# Mutating a nanobody against a zinc-ribbon domain-containing protein

The target is a zinc-ribbon domain-containing protein from Sphingomonadales.

Target sequence: MSRYVDGIPVPTCVFEAAAWHQTVRIRCACGHTAFHDPHGLWWLCRCRHWDDGFRALVPRFYCTRCLASLRRKVRPASIDVAKASATIYLPMPPDRVWKSEIRRFRG

Starting nanobody, numbered sequentially rather than by an antibody scheme: QLQLVESGGGLVQAGGSMRLSCAASGSIINYGMGWHRQAPGKQRELVAAIFDTSTSDDDSVKGRFTISRDNTKNTVYLQMNSLKVEDTAVYYCARAPSFSPGLFYWGQGTQVTVSS

Structure prediction before any mutation:
Amino acid sequence: MSRYVDGIPVPTCVFEAAAWHQTVRIRCACGHTAFHDPHGLWWLCRCRHWDDGFRALVPRFYCTRCLASLRRKVRPASIDVAKASATIYLPMPPDRVWKSEIRRFRG
Amino acid sequence: QLQLVESGGGLVQAGGSMRLSCAASGSIINYGMGWHRQAPGKQRELVAAIFDTSTSDDDSVKGRFTISRDNTKNTVYLQMNSLKVEDTAVYYCARAPSFSPGLFYWGQGTQVTVSS
Repeated sequence: MSRYVDGIPVPTCVFEAAAWHQTVRIRCACGHTAFHDPHGLWWLCRCRHWDDGFRALVPRFYCTRCLASLRRKVRPASIDVAKASATIYLPMPPDRVWKSEIRRFRG
Repeated sequence: QLQLVESGGGLVQAGGSMRLSCAASGSIINYGMGWHRQAPGKQRELVAAIFDTSTSDDDSVKGRFTISRDNTKNTVYLQMNSLKVEDTAVYYCARAPSFSPGLFYWGQGTQVTVSS
């Protein structure tokens, strides 16, 4: 479900982040932060049949830094969008699948 | 696609030392790396993990195994000291994203056999 700030749509799910060309930021309370390209992350959600809403995604992940340092599976503190460049690229959707989905979204 | 190739395993006497290497075909920067092992009839278990400069080891190997990495060679190491017969297993290298959904890329494994 989209929301707006100052008349600008703010993505609340991975698909919207991809559609609006925004990086998905995942943060842990330990301070670790990852910047994901949204398209590969979306494709992961699609393949796993997951709700790609940011809130729904939190329990699907754990911080690998916390696992390495504390041997604990710690869930992200937040998932949202950022203007920063992505540094993590998961496998991308096939081009035709993405084009079909974005066409349906835009109308 | 990403390949992880373990090497350095073999036969060693109890009390001995051995160093395993894991060469990655792609970058390991911004990823978690780990060594897992699987003894016959047992489930695969995480023995040591590294992310950036943060490391840990499992209680079963506490103080005896040290994980390290060389980012310029995309290689992860496991230094194993004071080896015990119960350390006998196939050792696997794994790479996980910064935030993992429980999925990893796995190497083919290298056998470590500790004789008494």

All structures and binding changes described here are computational predictions, not experimental observations.

## Round 1: F51L

The binder's F51, in CDR2, rests against target H32, T64 and R65. With F51L, predicted binding stays put, and the starting design remains the parent sequence, the one on which the next mutation is made.

Leucine touches the same residues, while binder L46 and S56 gain hydrogen bonds to target R71 and L67, respectively. The aromatic ring appears to be dispensable here.

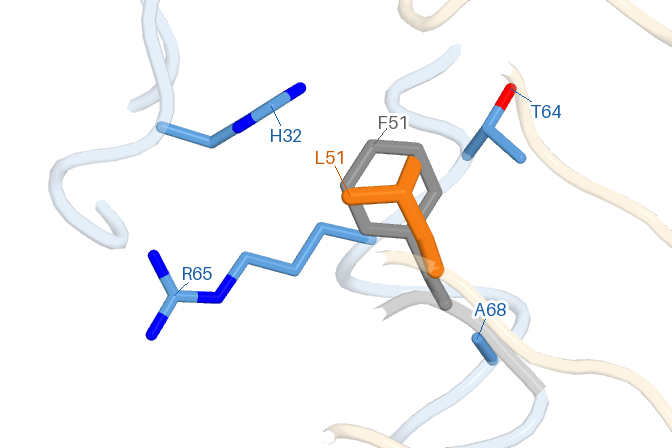
F51L is shown with the old side chain in gray, the new one in orange, and target H32, T64, R65 and A68 in blue. These views use one predicted model apiece and draw its polar contacts as dashes; only those that persist from model to model count as bonds in the text.

## Round 2: F51T

F51T replaces the same ring, beside target H32, T64 and R65, with threonine. With it in place, predicted binding is far weaker than for the parent sequence, which keeps F51.

No reliable bound structure emerges, so contacts cannot explain the loss. Threonine is short and branches close to the backbone, and it may fail to reach the surface that phenylalanine and leucine cover.

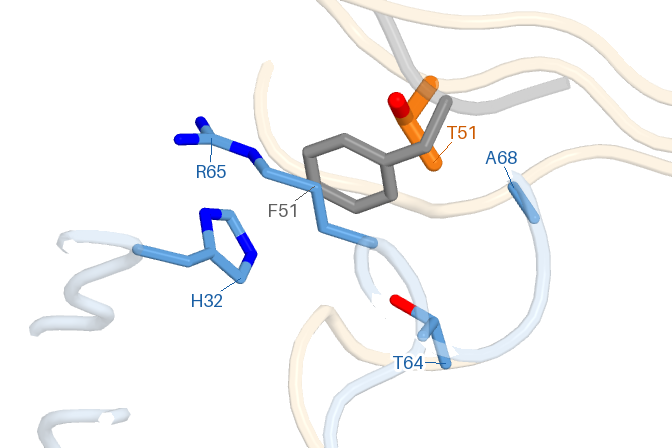
F51T is shown with target H32, T64, R65 and A68.

## Round 3: F51Q

F51Q puts a flexible amide where phenylalanine meets target H32, T64 and R65. When it is introduced, predicted binding improves, and this variant becomes the parent sequence.

Glutamine preserves the packing and adds a hydrogen bond to target T64. Elsewhere, binder N30 comes into contact with target T87, and the backbone of binder P97 loses its hydrogen bond to target T64. Position 51 seems to need enough reach to pack, with a further benefit from a polar tip.

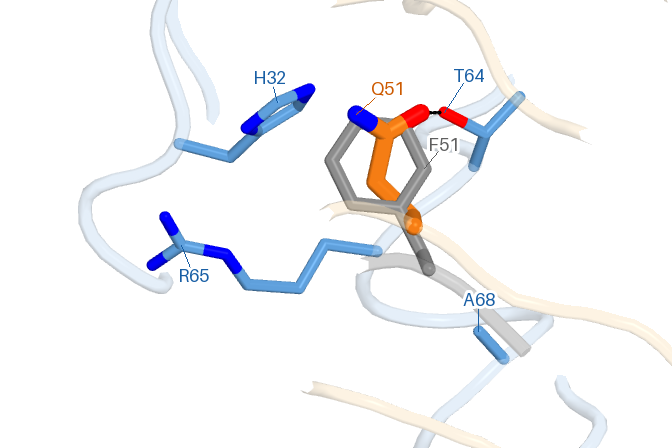
F51Q is shown with target H32, T64, R65 and A68.

## Round 4: N30Y and S98P

N30Y changes a CDR1 residue lying against target T87. S98P changes a CDR3 residue that touches target H32 and hydrogen-bonds through its backbone to target T64. Once both are made, the binder is expected to grip more tightly than the parent sequence does, and both are carried forward.

Y30 stays against target T87. P98 retains the serine's contacts, adds a backbone hydrogen bond to target H32, and reaches target A34 and I88. Binder A49 parts from target A68. Proline may steady the loop while supplying nonpolar surface, but this round alone cannot divide the credit between the mutations.

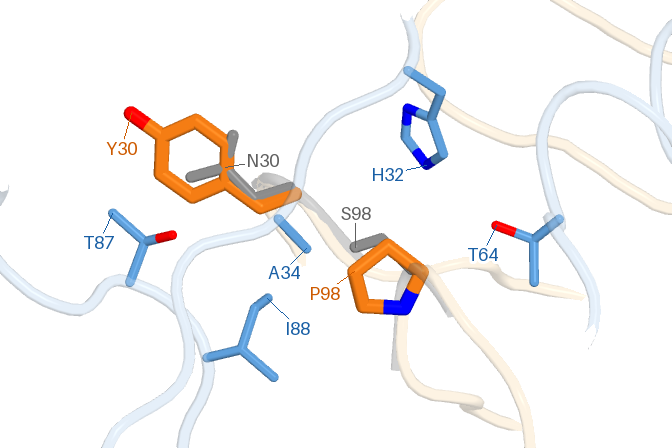
S98P and N30Y are shown with target H32, A34, T64, T87 and I88.

## Round 5: D58W

The binder's D58, in CDR2, forms a salt bridge with target R71 in the starting design but has no consistent partner in the parent sequence. With D58W, predicted binding goes up sharply, and the mutation is kept.

Tryptophan lies against target L67 and R71, although binder S56 loses its packing against target A68. The broad indole ring probably gains by covering both the leucine and the long arginine side chain, which offers packing surface as well as charge.

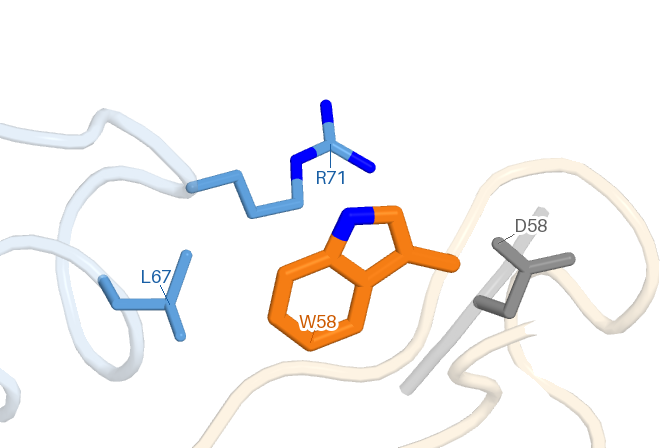
D58W is shown with target L67 and R71.

## Round 6: P98L

P98L removes the proline that fits against target H32, A34 and I88 and makes backbone hydrogen bonds to H32 and T64. With leucine in place, modelled binding is much weaker than for the parent sequence, so P98 stays.

Leucine keeps the packing partners and the bonds to target T64, but loses the hydrogen bond to H32. New contacts from binder F99 to target Y62 and from binder Y105 to target P91 do not compensate. This suggests that proline contributes a backbone shape that a hydrophobic side chain alone cannot supply.

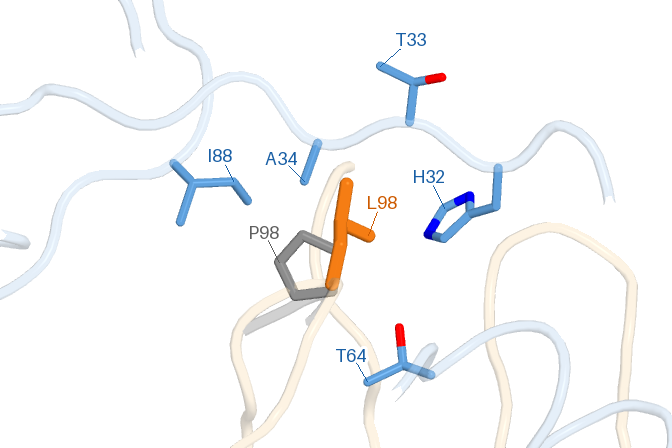
P98L is shown with target H32, T33, A34, T64 and I88.

## Round 7: D52R and F104I

D52R reverses the charge of a CDR2 residue salt-bridged to target R65, and F104I alters a CDR3 residue that only grazes target Y62. When the pair is introduced, predicted binding declines steeply, and neither is kept.

Neither new residue holds a lasting target contact. Binder Q51 loses its packing against target H32 and T64, and binder S54 leaves target A68, though binder L103 now meets target P91. Repulsion between R52 and target R65 is a plausible cause, but F104I may also contribute.

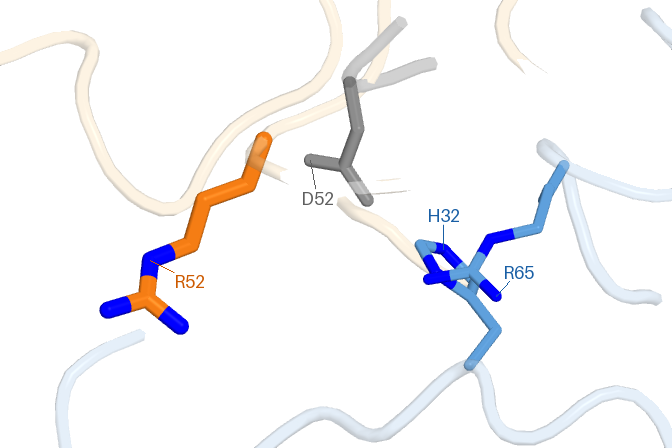
D52R is shown with target H32 and R65.

## Round 8: Y30N

Y30N restores the original asparagine where tyrosine leans on target T87. Once it is made, the binder is predicted to grip about as tightly as the parent sequence does, and Y30 is retained.

Asparagine only brushes target T87 and I88, so close packing here seems to matter little. Because P98 is still present, the result points to S98P as the likelier source of the gain in round 4.

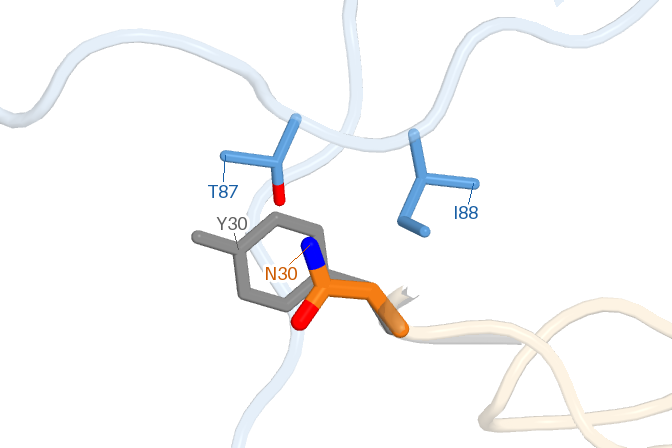
Y30N is shown with target T87 and I88.

## Round 9: W58Q

W58Q exchanges the ring covering target L67 and R71 for a smaller, polar side chain. Computed binding goes down markedly, and the parent sequence keeps W58.

Glutamine finds no stable partner. Binder S56 regains its packing against target A68, and binder D57 forms a salt bridge with target R71, but binder K62 also brings a like charge near that arginine. Both aspartate and glutamine fall well short of tryptophan, which supports the value of a large packing surface at position 58.

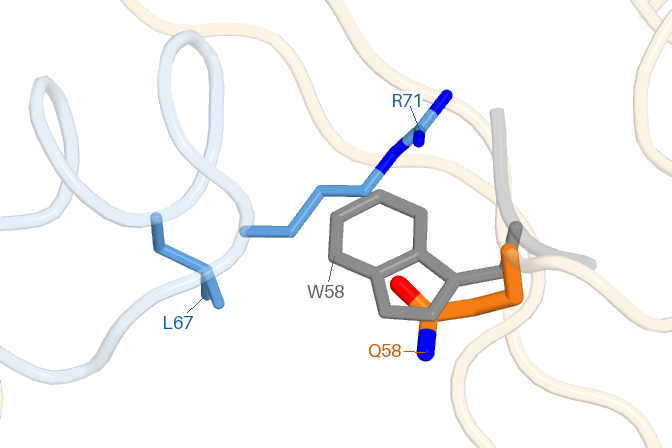
W58Q is shown with target L67 and R71.

## Round 10: S100R

The binder's S100, in CDR3, sits against target Y62, and their backbones share a hydrogen bond. With S100R in place, predicted binding is far weaker than for the parent sequence, and the mutation is dropped.

Arginine keeps these interactions and also reaches target T64 and L67, so the contacts do not explain the decline. One possibility is that fitting a bulky, charged group here costs more than its extra packing returns.

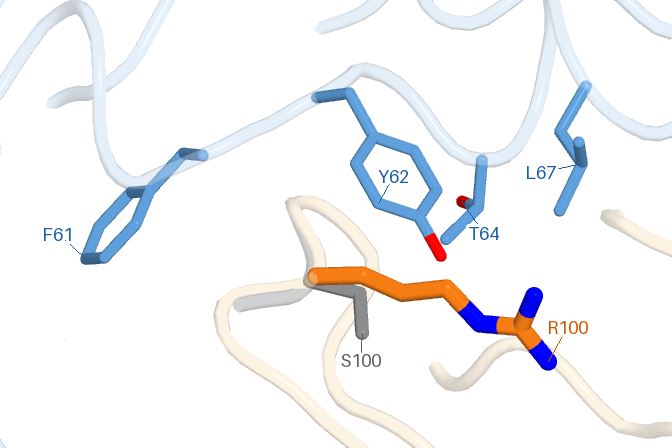
S100R is shown with target F61, Y62, T64 and L67.

## Round 11: G102P

G102P constrains a CDR3 glycine that makes only glancing contact with target Y62. When it is introduced, modelled binding declines, so the parent sequence is unchanged.

Proline makes similarly faint contact, now with target R48. With so little direct interaction at stake, the likely cause is the backbone: glycine permits loop conformations that proline excludes.

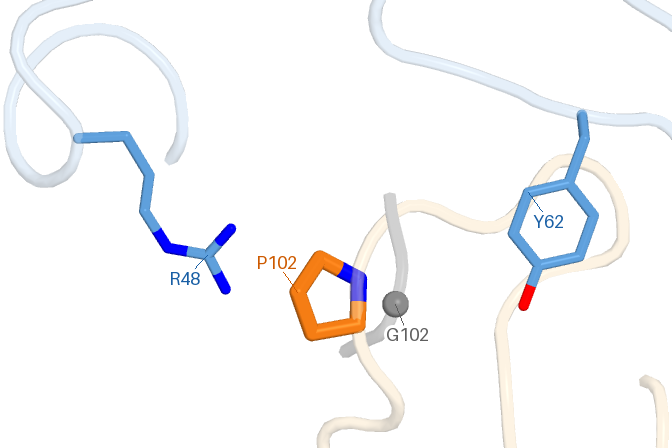
G102P is shown with target R48 and Y62.

## Round 12: P98T

P98T substitutes threonine for the proline nestled against target H32, A34 and I88. Once it is made, the binder is expected to grip much more loosely than the parent sequence does, and proline is retained.

Threonine still touches target H32 and keeps the backbone bonds to T64, but it loses contact with A34 and I88 and the hydrogen bond to H32. Serine and leucine also lack that bond, consistent with proline holding the backbone in a favorable position.

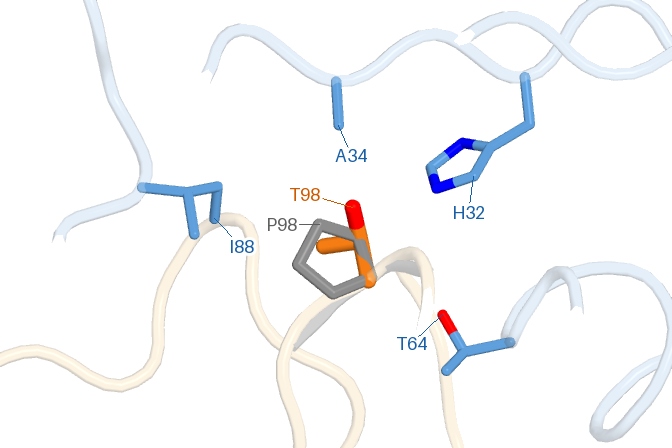
P98T is shown with target H32, A34, T64 and I88.

## Round 13: S56R

The binder's S56, in CDR2, touches target R71 and hydrogen-bonds to the backbone of target A68 through both its own backbone and its hydroxyl. With S56R, predicted binding goes down by a wide margin, and serine stays.

Arginine lies against target A68 and R71 and bonds to the backbone of S69, but the hydrogen bonds to A68 disappear. Serine's small size probably lets the two backbones approach closely, and a positive charge beside target R71 may add a penalty.

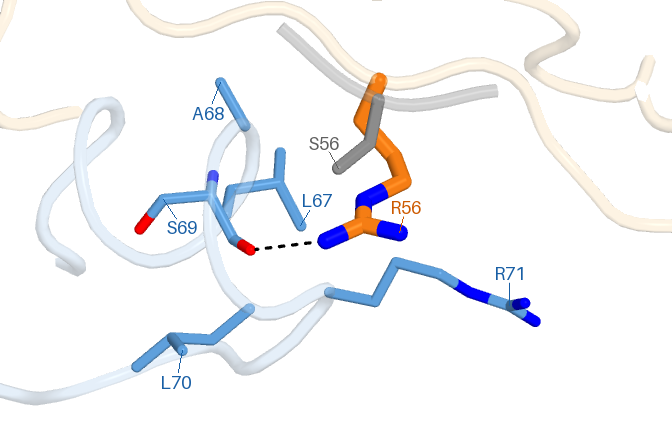
S56R is shown with target L67, A68, S69, L70 and R71.

## Round 14: S54D

S54D adds a negative charge where CDR2 meets target A68 and S69. With it in place, predicted binding is about the same as for the parent sequence, which keeps S54.

Aspartate preserves the packing and forms a salt bridge with target R65, while binder D52 loses its own bridge to that residue. One ion pair apparently replaces another for no net benefit.

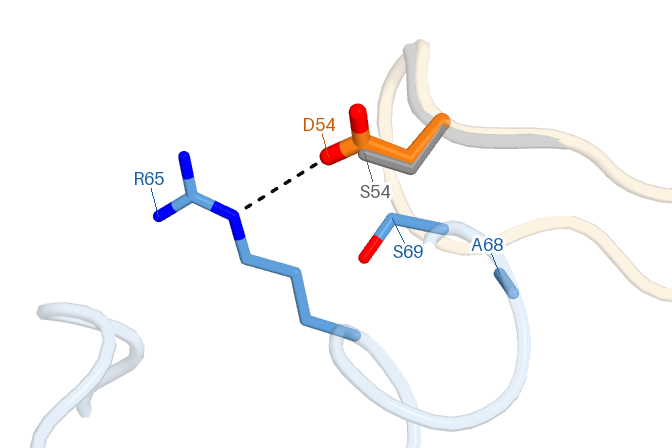
S54D is shown with target R65, A68 and S69.

## Round 15: S100G

S100G removes the serine side chain resting on target Y62. When it is introduced, computed binding declines, and the mutation is set aside.

The backbone hydrogen bond to target Y62 survives, but the packing there is lost, as is that of binder P98 against target H32. Glycine may also loosen the loop. Together with round 10, this suggests that position 100 favors a small side chain over either a long, charged one or none.

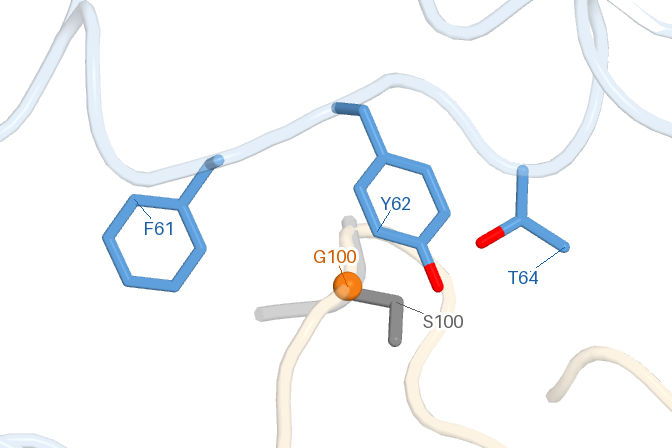
S100G is shown with target F61, Y62 and T64.

## Round 16: D52M

D52M replaces the aspartate paired with target R65 by an uncharged side chain. Once it is made, the binder is predicted to grip far more loosely than the parent sequence does, so D52 remains.

Methionine loses the salt bridge and only skims target H32. This single mutation suggests that losing the acid is costly even without the charge reversal of round 7. It also fits round 14, where target R65 keeps an acidic partner and predicted binding holds steady.

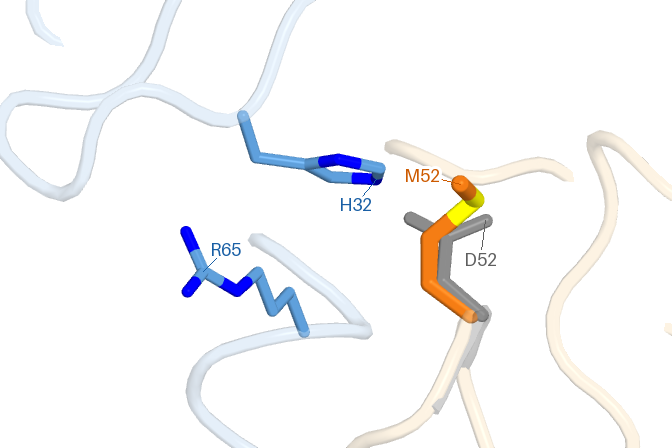
D52M is shown with target H32 and R65.

## The final design and what the target favors

The best design overall is the parent sequence established in round 5. It carries N30Y, F51Q, D58W and S98P, has a confidently modelled interface, and is predicted to bind far better than the starting nanobody.

Final sequence: QLQLVESGGGLVQAGGSMRLSCAASGSIIYYGMGWHRQAPGKQRELVAAIQDTSTSDWDSVKGRFTISRDNTKNTVYLQMNSLKVEDTAVYYCARAPPFSPGLFYWGQGTQVTVSS

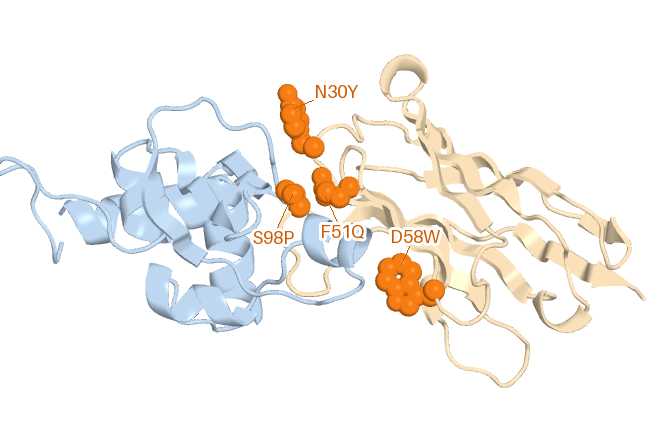
The final complex is shown with the target in pale blue, the binder in pale orange, and side chains that differ from the start as orange spheres.

CDR2 and CDR3 carry most of the modelled interface. In CDR2, the predictions favor a side chain at 51 that can both pack and hydrogen-bond to target T64, an acid at 52 for target R65, a small hydroxyl at 56 for the backbone of target A68, and a large aromatic at 58 over target L67 and R71.

In CDR3, they favor proline at 98 against target H32, A34 and I88, serine at 100 along target Y62, and a flexible glycine at 102. Binder F99 sits among target residues that include I26, A34, F61 and P76, and binder P101 meets target W50 and F61. Both appear well suited to these largely nonpolar surfaces, although neither is tested by mutation.

Binder positions 30 and 54 tolerate the alternatives tried. The predictions argue against threonine at 51, removing the acid at 52, arginine at 56 or 100, smaller polar residues at 58, leucine or threonine at 98, glycine at 100, and proline at 102. Overall, they favor preserving the close backbone pairing with the target and adding bulk where it can cover target L67 and R71 from position 58.